# Side-chain replacements in a nanobody against a sigma-70 region 2 protein

The target is an RNA polymerase sigma-70 region 2 domain-containing protein from a Poribacteria bacterium, or possibly one domain of it. The site is mostly helical, with adjoining loops, and mixes hydrophobic patches with charged side chains.

Target sequence: MVDNVSINRQFVEADDEEKACELLFNTYHKSVFAKIDGMMRNHSDPAVDAEDITQETFIQAFKERKTLREPEKLRGWLLTIATNLTLNEIRNAKRRRQTGNSPLESLDNPSIGESEAPFATSLAETDAEQAEAIRYLVRQLLCLLQGKDRKVAELKIEEAEIEEIAETVGPNVEAVQKRWERILKVLIPIGCNLDALMNCLPEEKDRWIMERYLDEQPLSKIAKAIVGISRSKVEETVKRVIKQWKKAAKENPTDPVSAMVSNER

Starting nanobody: EVQLVESGGGLVQPGGSLRLSCAASGFIFNFYSMSWVRQAPGKGLEWVATISRFGTDTDYVDSVKGRFTISRDNAKKSLYLQMNSLRAEDTAVYYCAKDFFKYYGISSRGQGTLVTVSS

Predicted starting complex, target first:
């Protein structure tokens, strides 16, 4: 992916609103349309199409451009606006079908919800909403991942095609899919129970460190805020807590807090 | 469903203070940086302040630094903005917003609360 930092800065700092709008559209229209079209492919409704949502995305981005704090993040910010508008349309289309139509188009494929993850069940009304919620959860917990796990997660957040991910990380599509599933089996229980896992930490210092680490503060900055602790010791604490949480999530995915208490005996 | 409900706005004289509140529901509150944005009459939206998921990092637009303080209470799923030394240029509708990543701007916001600073 190409980040046009110079173009982004021109947009944010532009005095000429018409020129700023033209620059943004010319630079990002294809990317925004591709994102929306991909999301809408299985949720289309004749009342609104992908180009209409694309146009609304740019309209809203222009109105809100002064809320963007860092020009280098403009692409991600723009895709976030596009995602939110598209999810709203998918929800609206679902409601129109439920209000005005019999379930003629209802799926005769009853997905069995008996093994659904609590996060997925409690947070999303549609498959598209569930996918976005999962991507967001993974993005918020990227700091818990390293190596190939982190790289796969980063590419999934950026919505790279599975074939592209396999070419980058390897060895093949099936292996990447299995790795992604393992990542989710660990991160979803942690995310759904994050408050309780934080409160379960036995030392106040560990909670203090983890709050700052999860807020993406550099380890050196965290260490400077605590008298007598080294960056190396802060890193050791972070690694220990992450290992404990991952272990707990694997042992009891629906209640990793219970696994934490048992392990601390 | 995401819901953000702002309150605490009103009419205040220059130099006065107000405390805005935002009650959040329908999402995992401590997954998100939270922001205040405002819209003055006839103007576009302007970012005011942001606070990280656990409240360890805050940032403000230059025009409010030293006067405004953003805070959050994750147990109560609430966001706050303490506004001191208010000026006429602070007159706006203030919105609580769910910030998408600390650096990417605003993904959702509430209906807003009006702050009017006038003699």
């Amino acid at each position: 992916m190409v980040d046009n930092v110079s173009i982004n800065r021109q947009f944010v700092e532009a005095d000429d609103e018409e020129k700023a709008c033209e620059l943004l559209f010319n630079t990002y229209h294809k990317s925004v349309f591709a994102k929306i079209d991909g999301m809408m492919r299985n949720h289309s409704d004749p009342a609104v199409d992908a180009e209409d949502i694309t146009q609304e995305t740019f309209i809203q981005a222009f109105k809100e451009r002064k809320t963007l704090r860092e020009p280098e993040k403009l692409r991600g910010w723009l895709l976030t606006i596009a995602t939110n508008l598209t999810l709203n349309e998918i929800r609206n289309a679902k409601r129109r079908r439920q209000t005005g139509n019999s379930p003629l188009e209802s799926l005769d494929n009853p997905s069995i919800g008996e093994s659904e993850a609590p996060f997925a069940t409690s947070l999303a009304e549609t498959d598209a909403e569930q996918a976005e919620a999962i991507r967001y959860l993974v993005r918020q917990l990227l700091c818990l991942l390293q190596g190939k796990d982190r790289k796969v997660a980063e590419l999934k957040i950026e919505e790279a095609e599975i074939e592209e991910i396999a070419e980058t990380v390897g060895p093949n599509v099936e292996a990447v899919q299995k790795r992604w599933e393992r990542i989710l089996k660990v991160l979803i229980p942690i995310g759904c129970n994050l408050d309780a896992l934080m409160n379960c930490l036995p030392e106040e210092k560990d909670r203090w460190i983890m709050e700052r680490y999860l807020d993406e503060q550099p380890l050196s900055k965290i260490a400077k805020a605590i008298v007598g602790i080294s960056r190396s010791k802060v890193e050791e604490t972070v690694k220990r807590v992450i290992k404990q949480w991952k272990k707990a999530a694997k042992e009891n995915p629906t209640d990793p807090v219970s696994a934490m208490v048992s392990n601390e005996r | 469903e995401v819901q953000l409900v702002e309150s605490g706005g009103g009419l205040v004289q220059p130099g006065g203070s107000l405390r805005l509140s935002c009650a959040a529901s329908g999402f995992i509150f401590n997954f998100y940086s939270m922001s205040w944005v405002r819209q003055a009459p006839g103007k576009g939206l302007e970012w005011v302040a942001t606070i990280s998921r656990f409240g360890t990092d805050t940032d403000y637009v230059d025009s409010v630094k030293g006067r405004f303080t953003i805070s959050r209470d994750n147990a109560k799923k609430s966001l706050y903005l303490q506004m001191n030394s208010l000026r006429a240029e602070d007159t706006a509708v203030y919105y609580c917003a769910k910030d998408f990543f600390k650096y990417y701007g605003i993904s959702s916001r509430g209906q807003g609360t009006l702050v009017t600073v006038s003699s």

Every structure and effect described here comes from a computational assessment of the interface, and none is measured. Residues are numbered sequentially along each chain, without an antibody numbering scheme. Replacements are always in the nanobody, and each mutant is built on and compared with the running best, initially the starting sequence.

## Phe54→Leu and Thr56→Asn

In CDR2, Phe54 lies against target Glu211, Leu214 and Asp215, while Thr56 hydrogen-bonds to target Asp215 and Gln217. The double mutant ranks far worse and cannot be placed reliably on the target. This loop may be an anchor, although the two effects cannot be separated.

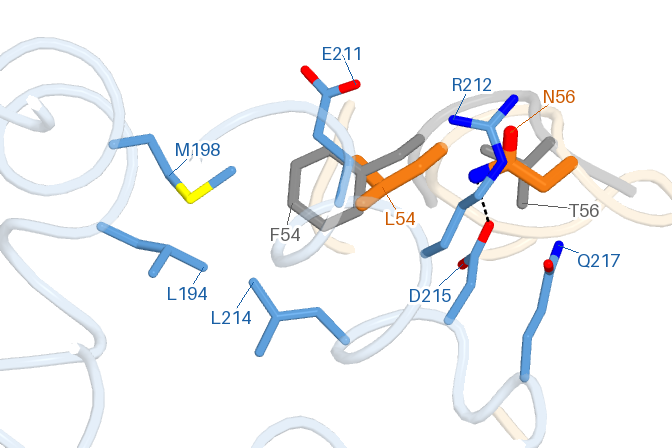
Phe54→Leu and Thr56→Asn near target Glu211, Leu214 and Asp215, with old side chains gray, new ones orange and target residues blue. In every panel, a dashed line is a polar contact in that particular model; the description keeps to bonds found in a majority of the models.

## Phe100→Leu

Phe100, in CDR3, contacts target Thr80 and Tyr136. The mutant ranks about the same and is not kept. Leucine reaches both residues, suggesting that an aromatic ring is dispensable here.

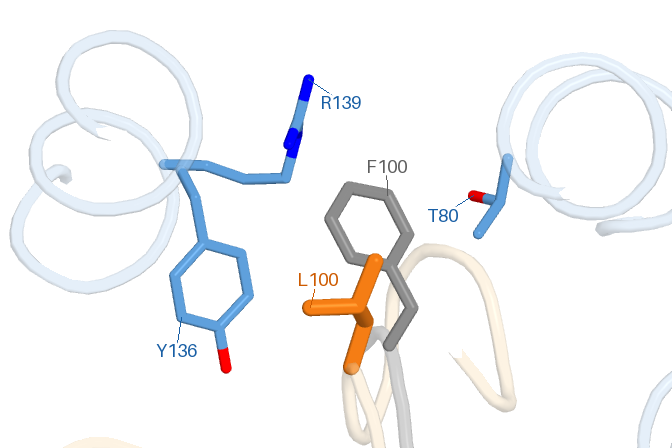
Phe100→Leu with target Thr80, Tyr136 and Arg139.

## Phe31→Leu

Phe31, in CDR1, rests on target Leu137, Gly191 and Leu194, and its backbone hydrogen-bonds to target Tyr136. The replacement is computed to be favorable and gives a new running best. Leu31 contacts target Leu137 and Gln140, and nanobody Ile28 now reaches target Cys192. The smaller side chain may let the loop settle differently, offsetting the lost contacts.

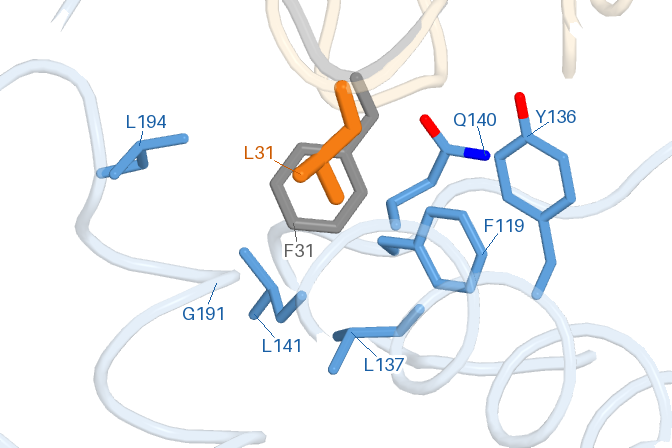
Phe31→Leu among target Tyr136, Leu137, Gln140 and Leu194.

## Gly105→Asn and Ile106→Leu

In CDR3, Gly105 only grazes target Thr67 and Trp77, as Ile106 does target Glu64 and Asn84. Predicted binding is essentially unchanged, and the running best stands. Leu106 meets Glu64, but Asn105 finds no lasting partner.

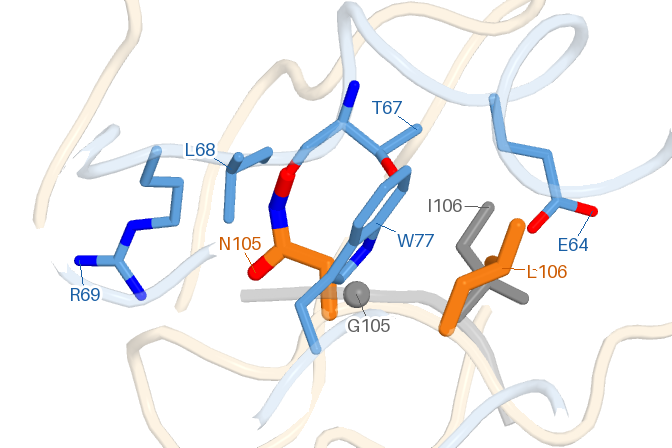
Gly105→Asn and Ile106→Leu near target Glu64, Thr67 and Trp77.

## Tyr32→Lys and Ser108→Asn

Tyr32, in CDR1, leans on target Tyr136, whereas Ser108, in CDR3, has no consistent contact. The pair is predicted to diminish binding sharply. Lys32 touches and hydrogen-bonds to Tyr136, but nanobody Ile28 and Leu31 lose target Cys192 and Leu137, respectively. Since Asn108 remains unengaged, a disturbed CDR1 is a plausible cause, though neither replacement is tested alone.

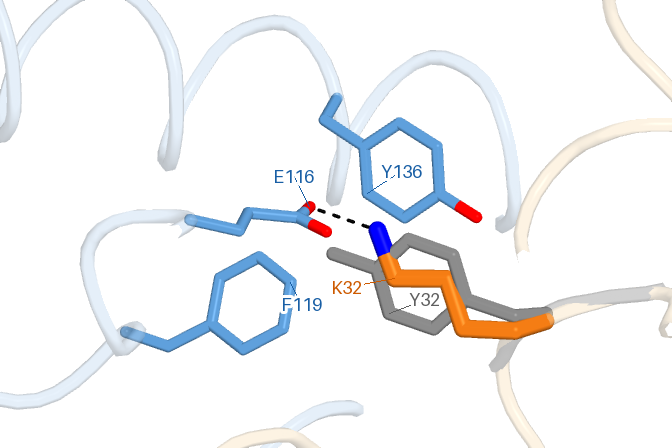
Tyr32→Lys with target Glu116, Phe119 and Tyr136.

## Thr56→Ile

Thr56 touches target Glu211, Arg212 and Asp215 and hydrogen-bonds to Asp215 and Gln217. This mutant ranks worse. Isoleucine stays against Arg212 and Asp215 but makes no hydrogen bonds to the target, even through its backbone, which probably matters on so polar a surface.

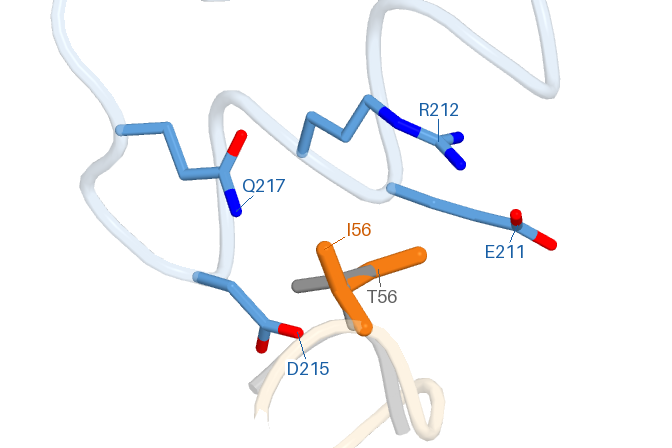
Thr56→Ile with target Glu211, Arg212, Asp215 and Gln217.

## Asn30→Val and Gly105→Ile

Asn30, in CDR1, hydrogen-bonds to target Asp195, and Gly105 skims target Thr67 and Trp77. Together the replacements are predicted to boost binding, and both enter the running best. Val30 meets target Leu194, Ile105 lies against target Trp77 and Thr80, and nanobody Lys102 gains a salt bridge to target Glu216. Added nonpolar contact at either position, or both, could explain the gain.

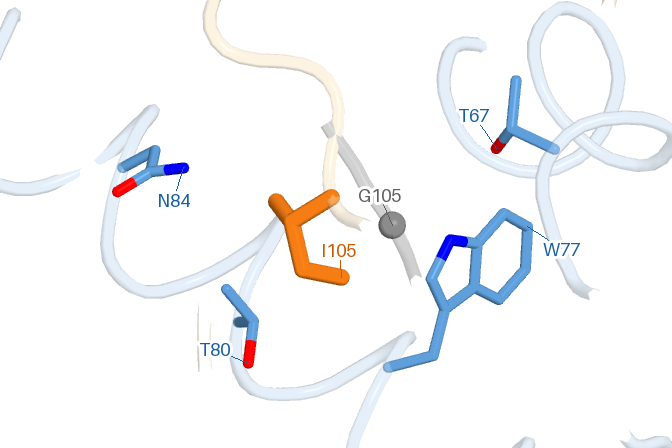
Gly105→Ile among target Thr67, Trp77, Thr80 and Asn84.

## Ser107→Asp

Ser107, in CDR3, makes only glancing contact with target Asn84. The computed effect is neutral, so the running best retains serine. Aspartate is just as peripheral, which may explain why its charge is tolerated.

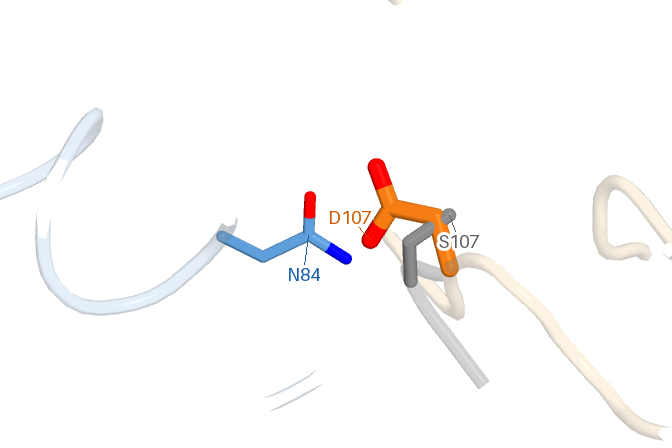
Ser107→Asp beside target Asn84.

## Thr56→Trp and Ser107→Asp

Thr56 sits against target Glu211 and Arg212 and bonds to Asp215 and Gln217, while Ser107 brushes target Asn84. This mutant ranks better, and both replacements join the running best. Trp56 reaches target Trp208, hydrogen-bonds to Glu211, and makes backbone hydrogen bonds to Asp215 and Gln217. Because Asp107 alone is neutral, tryptophan probably supplies the gain. Unlike isoleucine, it offers both a broad surface and a side-chain hydrogen-bond donor.

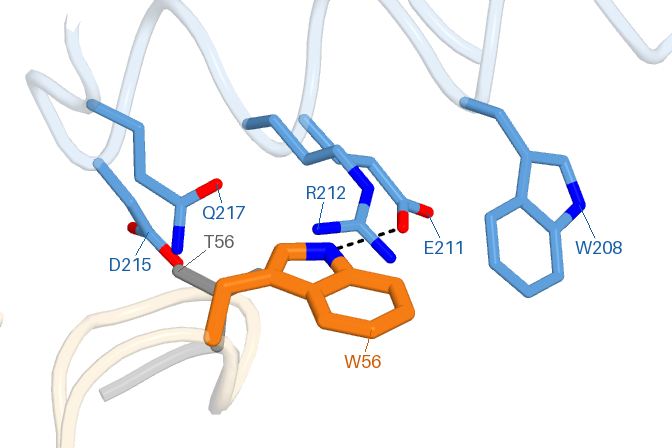
Thr56→Trp with target Trp208, Glu211, Asp215 and Gln217.

## Tyr103→His and Ile106→Trp

In the running best, CDR3 residue Tyr103 contacts target Glu70 and Lys73 and hydrogen-bonds to target Arg139 and the Arg69 backbone. Ile106 now touches target Tyr136, and its backbone bonds to target Asn84. The combination is computed to be unfavorable. His103 keeps only Lys73, and Trp106 meets target Glu64 instead of its former partners. Losses at either position could be responsible.

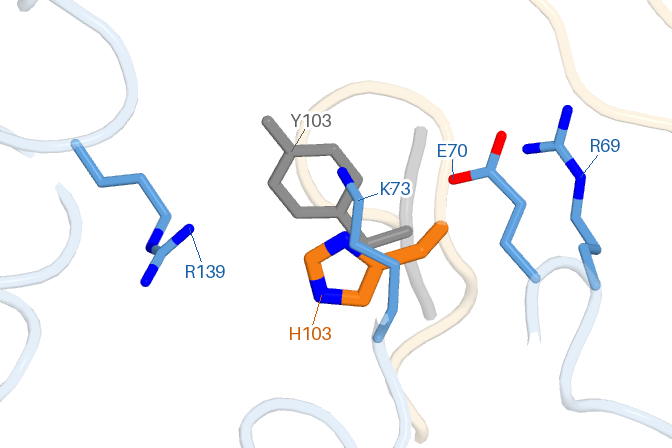
Tyr103→His with target Arg69, Glu70, Lys73 and Arg139.

## Asp99→Phe and Lys102→Arg

Both CDR3 residues hold target Arg69, Asp99 through a salt bridge and Lys102 through a backbone hydrogen bond. The mutant ranks far worse. Both links disappear, as does the bond from nanobody Thr50 to Arg69, and Arg102 sits near the like charge of target Lys73. New salt bridges elsewhere, including one from nanobody Asp59 to Arg69, apparently fail to compensate.

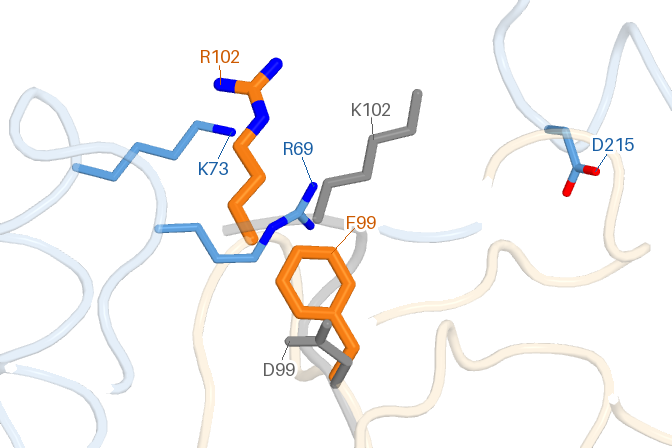
Asp99→Phe and Lys102→Arg near target Arg69, Lys73 and Asp215.

## Phe54→Arg

Phe54 nestles among target Met198, Glu211, Leu214 and Asp215. Arginine is predicted to diminish binding greatly, and no dependable binding geometry emerges. Despite the nearby acids, the position seems to need a ring that can cover nonpolar surface.

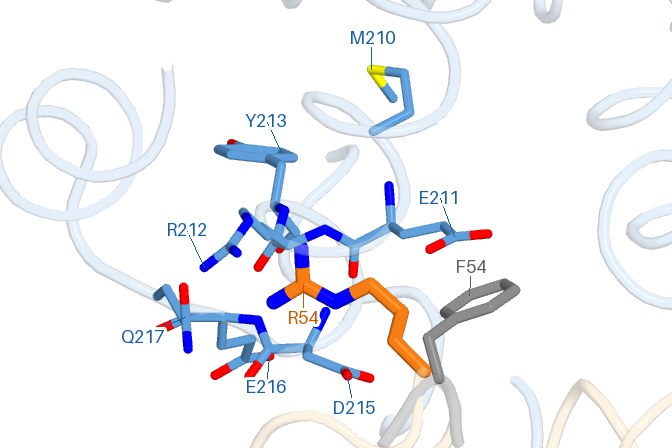
Phe54→Arg laid onto the earlier design's pose, near target Glu211 and Asp215.

## Gly55→Arg

Gly55, in CDR2, hydrogen-bonds to target Asp215 through its backbone. The replacement is computed to be strongly unfavorable and leaves the nanobody's placement uncertain. Contacts therefore cannot show the cause, but the turn may need glycine's small size or backbone freedom.

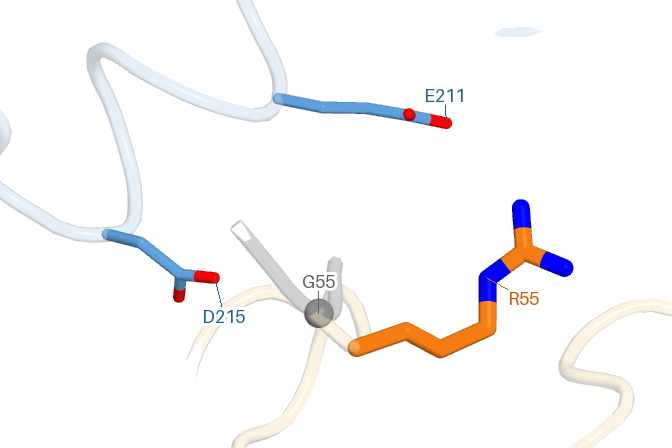
Gly55→Arg with target Glu211 and Asp215.

## Phe54→Arg and Trp56→Ser

Both aromatic residues contact target Glu211 and Asp215, with Phe54 also reaching target Met198 and Leu214, and Trp56 target Trp208 and Arg212. The mutant ranks much worse, and its modelled complex is unreliable. Arg54 alone causes a large drop, so the effect of Ser56 is unknown.

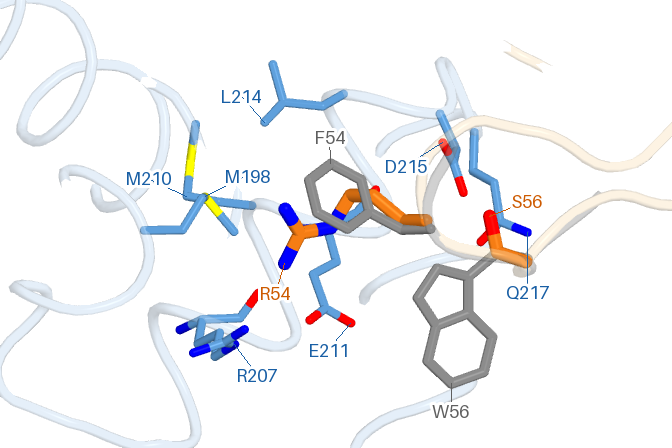
Phe54→Arg and Trp56→Ser laid onto the earlier design's pose, near target Met198, Glu211 and Asp215.

## Tyr103→Asp and Ile105→Glu

Tyr103 spans target Arg69, Glu70, Lys73 and Arg139, while Ile105 now rests on target Thr67. The two acids are predicted to diminish binding. Asp103 scarcely reaches Lys73, Glu105 lies against target Trp77, and nanobody Asp99 loses its salt bridge to Arg69. Aspartate may be too short to stand in for tyrosine, and glutamate may suit its aromatic neighbor poorly.

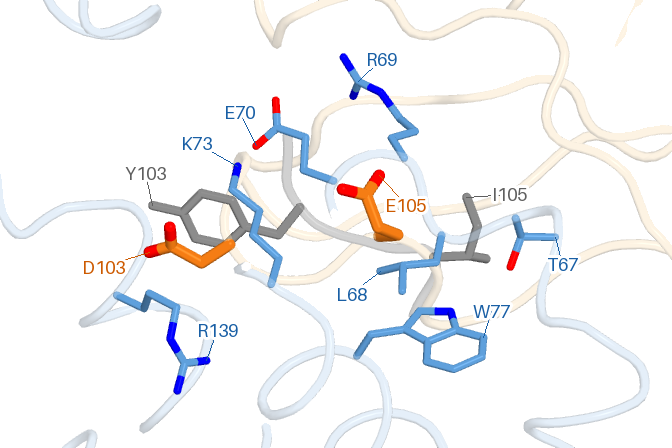
Tyr103→Asp and Ile105→Glu near target Thr67, Arg69, Lys73 and Trp77.

## Arg53→Asn and Phe54→Met

Arg53, in CDR2, hydrogen-bonds to the backbones of target Gln140 and Leu214, while Phe54 covers target Met198 and Leu214. This pair is computed to be highly unfavorable, with no trustworthy arrangement of the two proteins. Asparagine lacks arginine's reach and methionine lacks a flat ring, and either difference could matter.

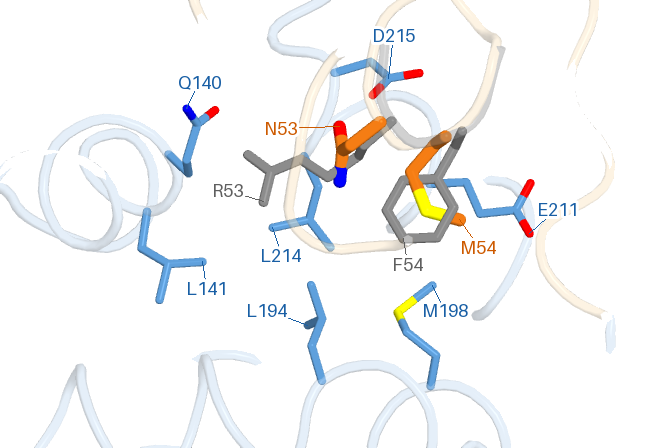
Arg53→Asn and Phe54→Met laid onto the earlier design's pose, near target Gln140, Met198 and Leu214.

## Arg53→Gly and Trp56→Phe

Arg53 bridges target Gln140 and Leu214, and Trp56 touches target Trp208 and bonds to Glu211. The mutant ranks far worse, and its position on the target is unresolved. Neither new residue can make side-chain hydrogen bonds, a possible explanation, although their shares of the loss are unknown.

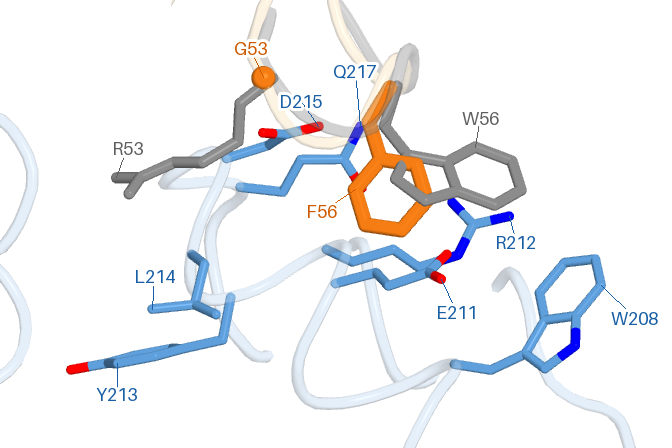
Arg53→Gly and Trp56→Phe laid onto the earlier design's pose, near target Trp208, Glu211 and Leu214.

## What this target wants from a binder

The best design overall carries Asn30→Val, Phe31→Leu, Thr56→Trp, Gly105→Ile and Ser107→Asp. It ranks far better than the start, and its interface is predicted with confidence.

Final nanobody: EVQLVESGGGLVQPGGSLRLSCAASGFIFVLYSMSWVRQAPGKGLEWVATISRFGWDTDYVDSVKGRFTISRDNAKKSLYLQMNSLRAEDTAVYYCAKDFFKYYIIDSRGQGTLVTVSS

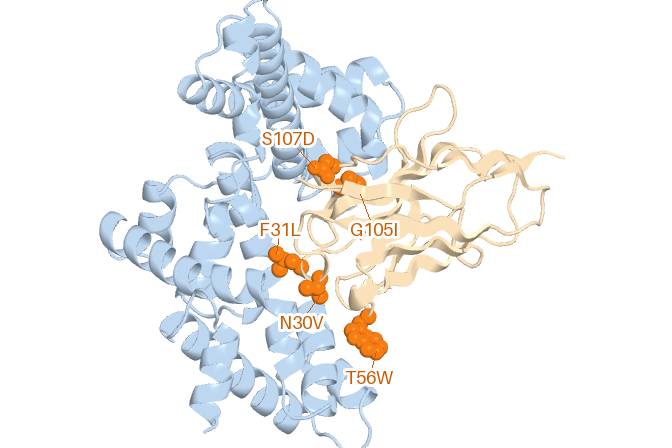
The whole final complex, with the target pale blue, the nanobody pale orange and side chains that differ from the start as orange spheres.

The predictions favor a CDR2 whose backbone gathers around target Asp215. On the nanobody, that means a long hydrogen-bonding arginine at 53, phenylalanine at 54, glycine at 55, and tryptophan at 56 to combine broad contact with hydrogen bonding.

In CDR3, they favor an acid at 99 facing target Arg69 and a tyrosine at 103 reaching target Arg139. Nanobody Tyr104, never varied, also lies against target Trp77 and its neighbors. In CDR1, leucine is preferred to phenylalanine at 31. Aliphatic residues at 30 and 105 and tyrosine at 32 are favored too, although, as with 99 and 103, the evidence comes only from paired replacements. Leucine at 100 and aspartate at 107 are tolerated.

The predictions argue against shortening Arg53 or Tyr103, placing isoleucine at 56, or disrupting the bonds around target Arg69. They also disfavor arginine at 54 or 55, where shape appears to count for more than a charge opposite to the target's nearby acids.